# Mutating a nanobody against a Thermotogae cytochrome C biogenesis protein

The target is a cytochrome C biogenesis protein from Thermotogae, or possibly one domain of it: MIRHRRVFKIEVFAPEDYAHKIMNAMAKAGAGRIGNYEHCFSITHVKGFWKPLENSSPYSGTPGKLSEAQEVKIETRCNQEDVGEVHKAVLTAHPYEEPVINIIAIEQITFAK

The starting nanobody, numbered sequentially like the target and not by an antibody scheme: EVQLVESGGGLVQAGDSLRLSCTASGRTIRILMAAWFRQAPGKEREFVSVIKMKYGVADYADSVRGRFSISADSAKNTVYLQMNSLKPEDTAVYYCAVLSEPSRRSKVLLSVYDHWGQGTQVTVSS

Backbone model:
Amino acid sequence: MIRHRRVFKIEVFAPEDYAHKIMNAMAKAGAGRIGNYEHCFSITHVKGFWKPLENSSPYSGTPGKLSEAQEVKIETRCNQEDVGEVHKAVLTAHPYEEPVINIIAIEQITFAK
Amino acid sequence: EVQLVESGGGLVQAGDSLRLSCTASGRTIRILMAAWFRQAPGKEREFVSVIKMKYGVADYADSVRGRFSISADSAKNTVYLQMNSLKPEDTAVYYCAVLSEPSRRSKVLLSVYDHWGQGTQVTVSS
């Protein structure tokens, strides 16, 4: 017998010097609680790329250029009841105006004997 | 042409409240983030508060957290700073700042903001 429980994987991309601030904010909001453990996070070093969209007249500048920076991907798990507060906590702590935050539904499968 | 105009500064007693306003006038601009900075005599301009307009989410410097509240009225193109429980240490010129173009730089940096007001004086006497 297969049991399915809806939980969420949260991925946040940020400058490395904000990683602990963001992890602490997410943990306080309820993320990263797995079994008998709390503050469960993983960090992956990544290279981020982006190109700002041009909204101003041609006089305001050059067409968007591809930018890059060293960042981290912060990953954790979050129960459905906490996901709203975790998202808000990330938005508050994050330094960027429009941070990349992925909220991905995953199945927690338990196989009965 | 965009003009940011701060108002609401003045002289108050410690413990009082004051509400600052910042209005963008002239050409309509997109406000992605709005912030307040302050500069006390002999000190550098420092971050006070920011609001991310899309999400309505605010953050604060530790020295003002719990006492100050930033908000915005998109219809009026206006940003507010409610300052409660004022202390003599809050005495400064307060500046409104706006980010109008997409940016992936830290919200606490002066260089992030592309529009600034002229400042309004807040003086808190003991």
């Amino acid at each position: 017998m297969i049991r399915h429980r809806r939980v969420f994987k949260i991925e946040v991309f940020a400058p490395e010097d904000y990683a602990h601030k963001i992890m602490n904010a997410m943990a306080k909001a309820g993320a990263g609680r797995i079994g008998n453990y709390e503050h469960c996070f993983s960090i992956t070093h990544v290279k981020g790329f982006w190109k700002p969209l041009e909204n101003s007249s041609p006089y305001s500048g050059t067409p968007g250029k591809l930018s890059e920076a060293q960042e981290v991907k912060i990953e954790t798990r979050c129960n459905q009841e906490d996901v709203g507060e975790v998202h808000k906590a990330v938005l508050t702590a994050h330094p960027y105006e429009e941070p990349v935050i992925n909220i991905i539904a995953i199945e927690q499968i338990t196989f009965a004997k | 042409e965009v003009q940011l105009v701060e108002s609401g500064g003045g002289l108050v007693q410690a413990g009082d409240s004051l509400r600052l306003s910042c209005t963008a006038s002239g050409r309509t601009i997109r406000i992605l983030m709005a912030a307040w900075f302050r500069q006390a005599p002999g000190k550098e301009r420092e971050f006070v508060s920011v609001i991310k307009m899309k999400y309505g989410v605010a953050d604060y410097a530790d020295s003002v957290r719990g006492r100050f509240s930033i908000s915005a009225d998109s219809a009026k193109n206006t940003v507010y700073l409610q300052m409660n429980s004022l202390k003599p240490e809050d005495t400064a010129v307060y500046y409104c700042a706006v980010l109008s173009e997409p940016s992936r730089r830290s919200k606490v940096l002066l260089s992030v903001y592309d529009h600034w007001g002229q400042g309004t004086q807040v003086t808190v006497s003991s």

Every structure and binding effect here is a computational prediction, not a measurement.

## M33Y+P102G

The predicted grip of the M33Y+P102G mutant loosens sharply. In the starting design, our reference, M33 in CDR1 rests against target E97, while P102 in CDR3 grazes target P52 and E97. The mutant has no reliable pose. Tyrosine adds bulk and glycine frees the backbone, so either could be responsible.

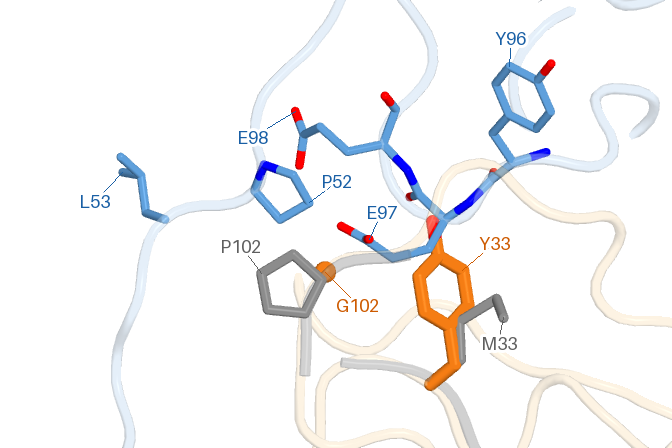
M33Y+P102G laid onto the reference pose near target P52, L53, Y96, E97 and E98, with old side chains gray, new ones orange and target residues blue. Here and below, any dashes link polar atoms that lie close in one sampled model; some don't hold up in repeat predictions, and the text doesn't count them.

## E101K+V108P

After E101K+V108P, predicted affinity is about the same, so the reference stands. In CDR3, E101 only brushes target N55 and S56, whereas K101 lies against S56 and S57. V108 skims target Y18, and P108 makes no lasting contact. Elsewhere, the nanobody gains hydrogen bonds to target S57 and S60 but loses those to Y18 and T92, changes that may offset each other.

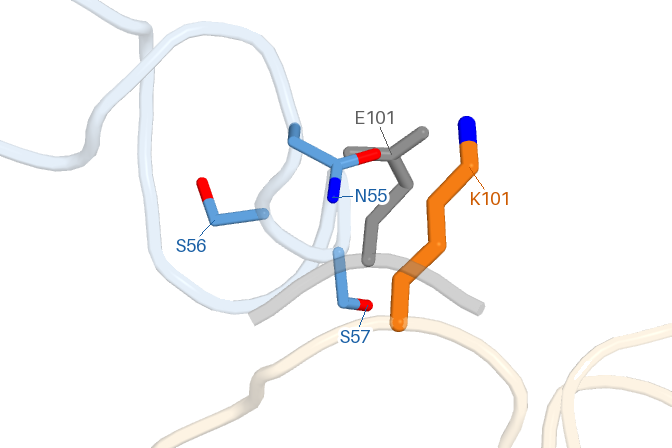
E101K with target N55, S56 and S57.

## K54Y

K54Y brings a large predicted loss of affinity. K54 in CDR2 forms a salt bridge with target E98, while the uncharged tyrosine finds no stable partner. The nanobody's neighboring Y55 also loses its hydrogen bond to E98. A new backbone hydrogen bond from nanobody R104 to target E97 apparently cannot compensate.

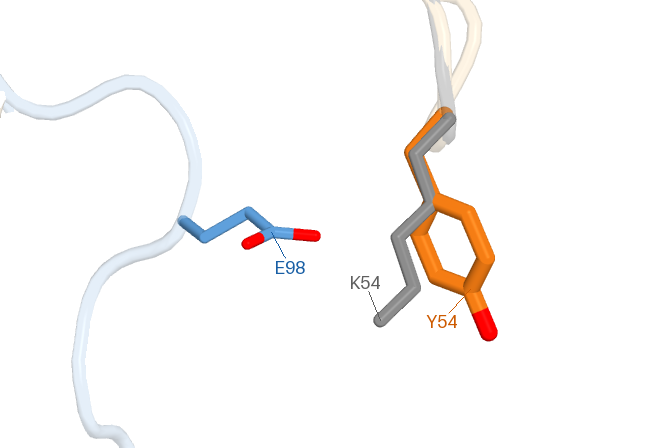
K54Y with target E98.

## R104G

The R104G mutant is predicted to perform far worse than the reference. R104 in CDR3 lies against target W50 and Y96 and forms a salt bridge with target E71. Arginine's long chain and flat, charged tip suit aromatic rings. Glycine offers neither, which may explain why the mutant cannot be placed with confidence.

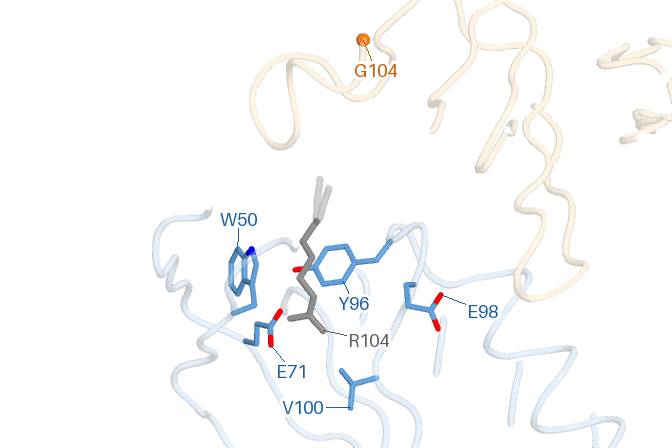
R104G laid onto the reference pose near target W50, E71, Y96, E98 and V100.

## P102I

The modelled hold of the P102I mutant is much weaker, and no dependable pose emerges. The nanobody's proline makes only glancing contact with target P52 and E97, so its value may lie in shaping CDR3. Isoleucine cannot restrain the backbone as proline's ring does.

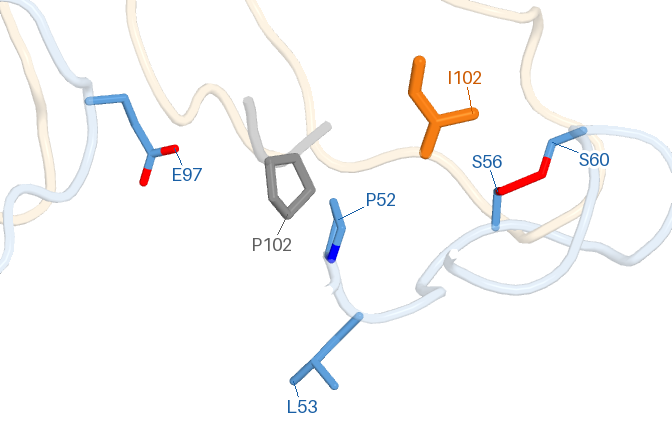
P102I laid onto the reference pose near target P52, L53, S56, S60 and E97.

## S100T+S103T

With S100T+S103T, predicted affinity is higher, and this mutant becomes the reference. In CDR3, S100 has no regular partner, while T100 just reaches target N55. Position 103 trades a backbone hydrogen bond to target E97 for a light touch, and nanobody R104 loses its salt bridge to target E71.

These contacts don't explain the gain. Threonine's branched side chain may steady the loop, but neither mutation can be credited alone.

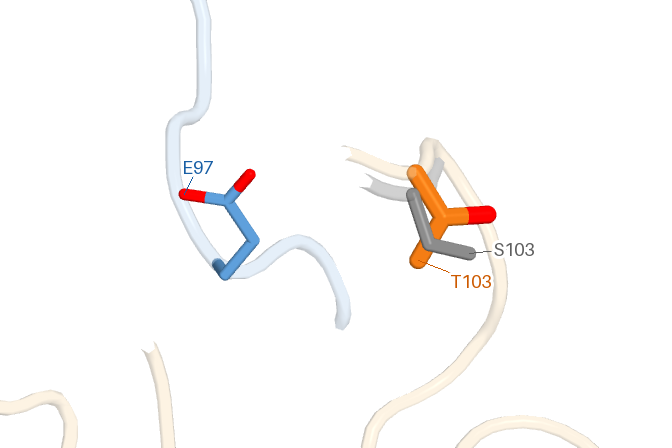
S103T with target E97.

## K52H

K52H comes with a predicted drop in affinity. K52 in CDR2 hydrogen bonds to the backbone of target L91, H94 and Y96, where a helix gives way to a loop. Lysine's charged tip is well suited to donating to clustered carbonyl oxygens. The shorter histidine keeps contact with target E97 but loses those bonds. The loss comes even though nanobody R104 regains target E71 and nanobody K107 bonds to the target's L91 backbone.

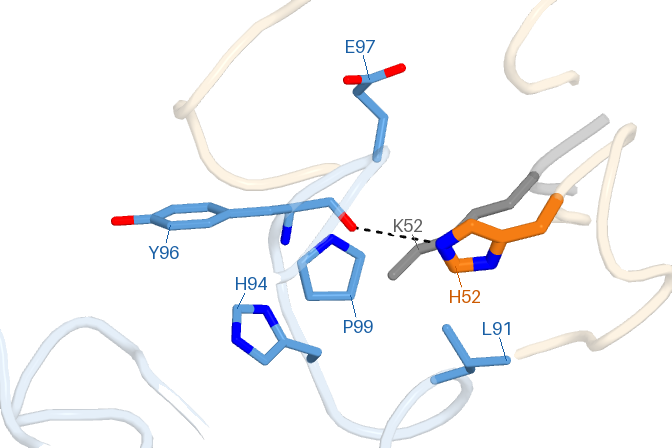
K52H with target L91, H94, Y96, E97 and P99.

## L99R

Against the target, L99R is predicted to fare worse than the reference. L99 in CDR3 sits against target E97. Arginine might seem a natural partner for glutamate, yet it forms no persistent contact, and nanobody Y55 stops leaning on target E98. This spot seems to favor nonpolar contact with E97 over an opposite charge.

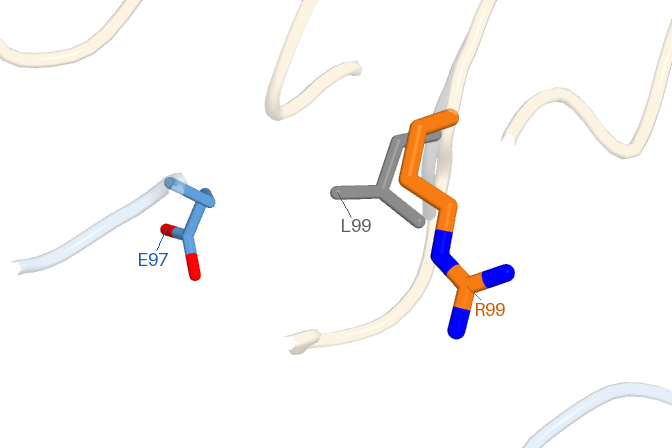
L99R with target E97.

## M33L

The computed grip of the M33L mutant tightens, making it the new reference, with S100T+S103T retained. Leucine nestles against target E97 as methionine does, and nearby R30 in CDR1 gains a backbone hydrogen bond to target N55. A shorter, less flexible side chain of similar volume may help CDR1 settle.

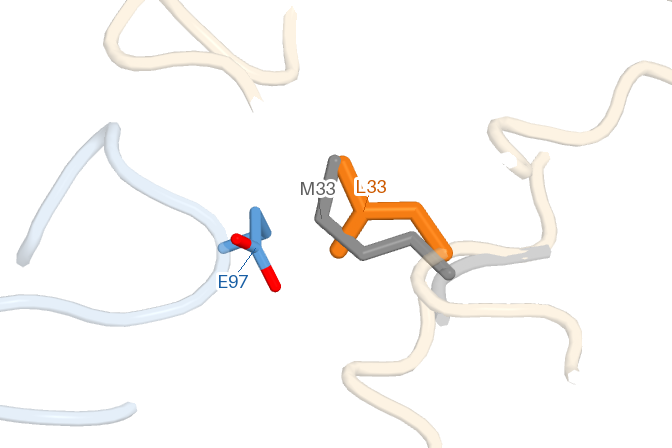
M33L with target E97.

## E101N+R104Y

After E101N+R104Y, expected affinity is far lower. Nanobody E101 skims target L53, E54 and N55, while N101 only grazes S57. Tyrosine at nanobody position 104 keeps contact with target Y96 but loses W50. Backbone hydrogen bonds from nanobody R30 and T100 to target N55 also disappear. The R104G result makes losing arginine the likelier cause, though this pair doesn't isolate it.

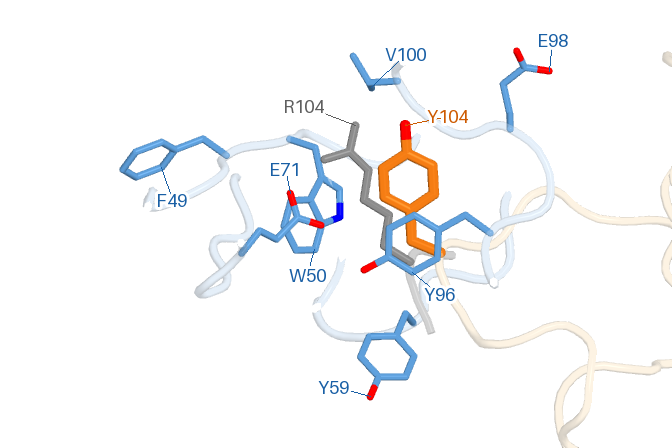
R104Y with target F49, W50, Y59, E71, Y96, E98 and V100.

## K52Y

For K52Y, the prediction is a steep loss of affinity, and the pose becomes uncertain. A rigid ring with a hydroxyl probably cannot reproduce the nanobody lysine's bonds to the backbone of target L91, H94 and Y96, and it may crowd the site.

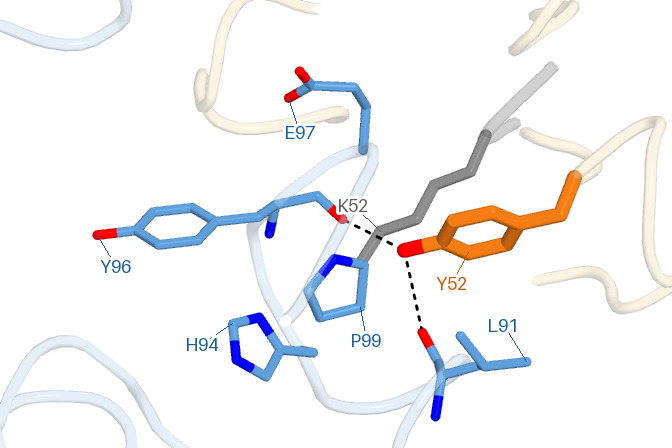
K52Y with target L91, H94, Y96, E97 and P99.

## L32F+K52S

The L32F+K52S mutant falls far below the reference in predicted binding. L32 in CDR1 presses against target E97, which phenylalanine only brushes. Serine at nanobody position 52 loses the lysine's backbone bonds and holds on to nothing else. Contacts with target N55 and between nanobody V57 and target T92 also go, despite gains at target E71 and L91. The result fits a need for K52, but L32F may contribute.

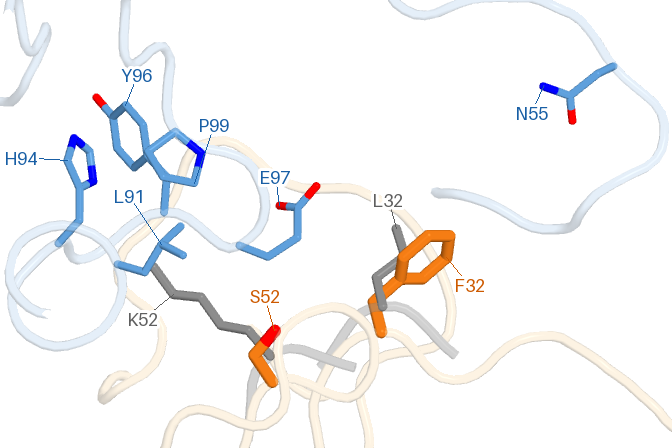
L32F+K52S with target N55, L91, H94, Y96, E97 and P99.

## S106Y

The predicted grip of the S106Y mutant neither tightens nor loosens appreciably, so S106 stays. This CDR3 serine hydrogen bonds to target Y18. Tyrosine instead spreads across target P15, D17, Y18, P95 and Y96 and hydrogen bonds to D17, while nanobody R104 recovers target E71. There is evidently room for a ring, but the extra contact brings no clear benefit.

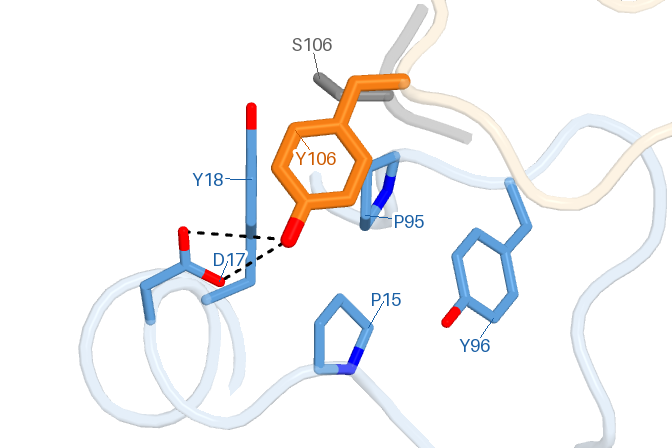
S106Y with target P15, D17, Y18, P95 and Y96.

## P102I again

With P102I on the current reference, computed affinity is much lower. This time there is a pose to inspect. The nanobody's proline lightly touches target P52, L53, N55 and E97, whereas isoleucine pushes against P52, E97 and E98.

CDR3 gains bonds to target E97 and E71, but nanobody K54 and Y55 lose their polar bonds to target E98, and nanobody R30 loses target N55. Replacing proline may reshape the loop at the expense of more valuable contacts.

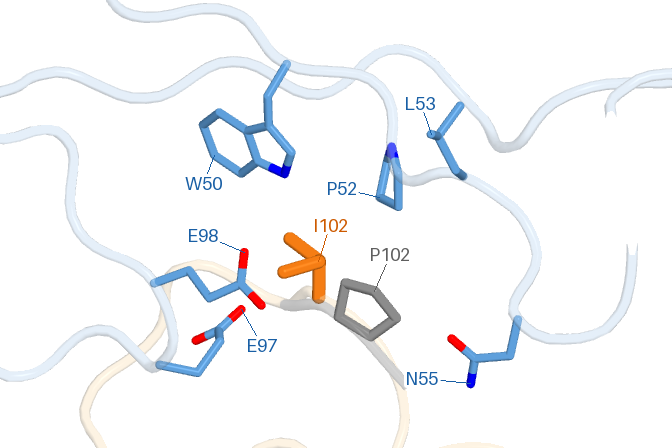
P102I with target W50, P52, L53, N55, E97 and E98.

## E101K

E101K alone gives roughly equal predicted affinity and is not kept. The nanobody's glutamate skims target L53, E54 and N55, and lysine skims E54 and S56. With so little engagement, even reversing the charge seems to matter little.

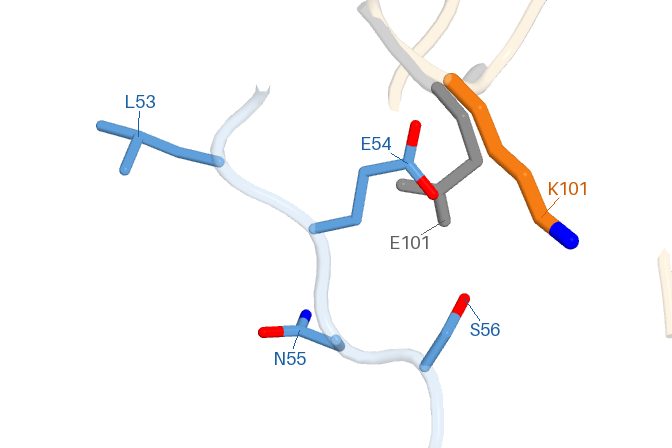
E101K with target L53, E54, N55 and S56.

## K54T+E101K

K54T+E101K is predicted to bind less well than the reference. Nanobody K101 merely brushes target N55, and T54 gives up the salt bridge to target E98 without finding another partner. Since E101K alone is about neutral, K54T is the probable cause. As with K54Y, removing the positive charge appears costly.

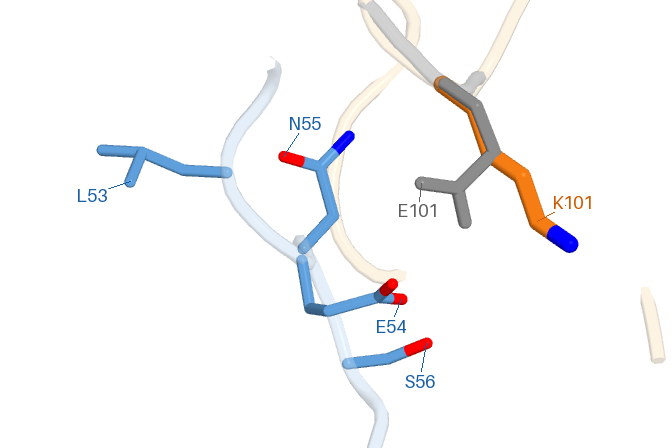
E101K with target L53, E54, N55 and S56.

## R30Q

The modelled grip of the R30Q mutant is essentially unchanged, so R30 remains. Both arginine and glutamine at this CDR1 position make a backbone hydrogen bond to target N55, which suggests the charge is dispensable.

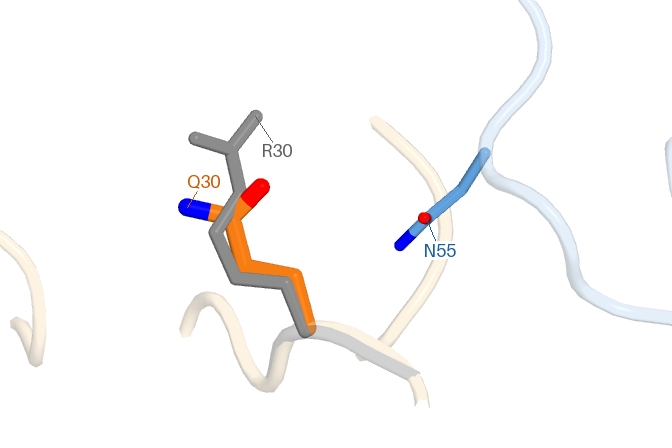
R30Q with target N55.

## What this target wants from a binder

The best design carries M33L+S100T+S103T and is predicted to bind far better than the start, with a confidently modelled interface: EVQLVESGGGLVQAGDSLRLSCTASGRTIRILLAAWFRQAPGKEREFVSVIKMKYGVADYADSVRGRFSISADSAKNTVYLQMNSLKPEDTAVYYCAVLTEPTRRSKVLLSVYDHWGQGTQVTVSS

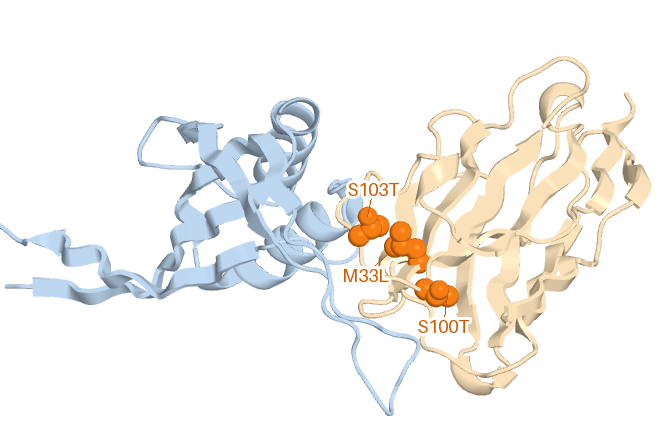
The final complex, with the target pale blue, the nanobody pale orange and side chains that differ from the start as orange spheres.

The predictions favor a binder built around the target's L91 to E98 stretch. In CDR2, they want lysine at 52 for the backbone of target L91, H94 and Y96, and a positive side chain at 54 for target E98, supported by nanobody Y55. Target E97 is best met by aliphatic side chains, here the nanobody's leucines at 32, 33 and 99.

In CDR3, they favor proline at 102, threonines at 100 and 103 as a pair, and arginine at 104. That arginine's contact with target W50 and Y96 seems to matter more than its intermittent salt bridge to E71.

Other contacts persist but are never mutated, so their importance is untested. Nanobody V57 covers target L91 and T92, nanobody D59 pairs with target K21, and nanobody K107 bonds to the backbone of target T92, H94 and P95.

Nanobody positions 30, 101 and 106 tolerate the single mutations tried, without predicted gain. The predictions argue against replacing K52, K54, P102 or R104, putting arginine at 99, or adding contacts at the cost of the bonds to target E98.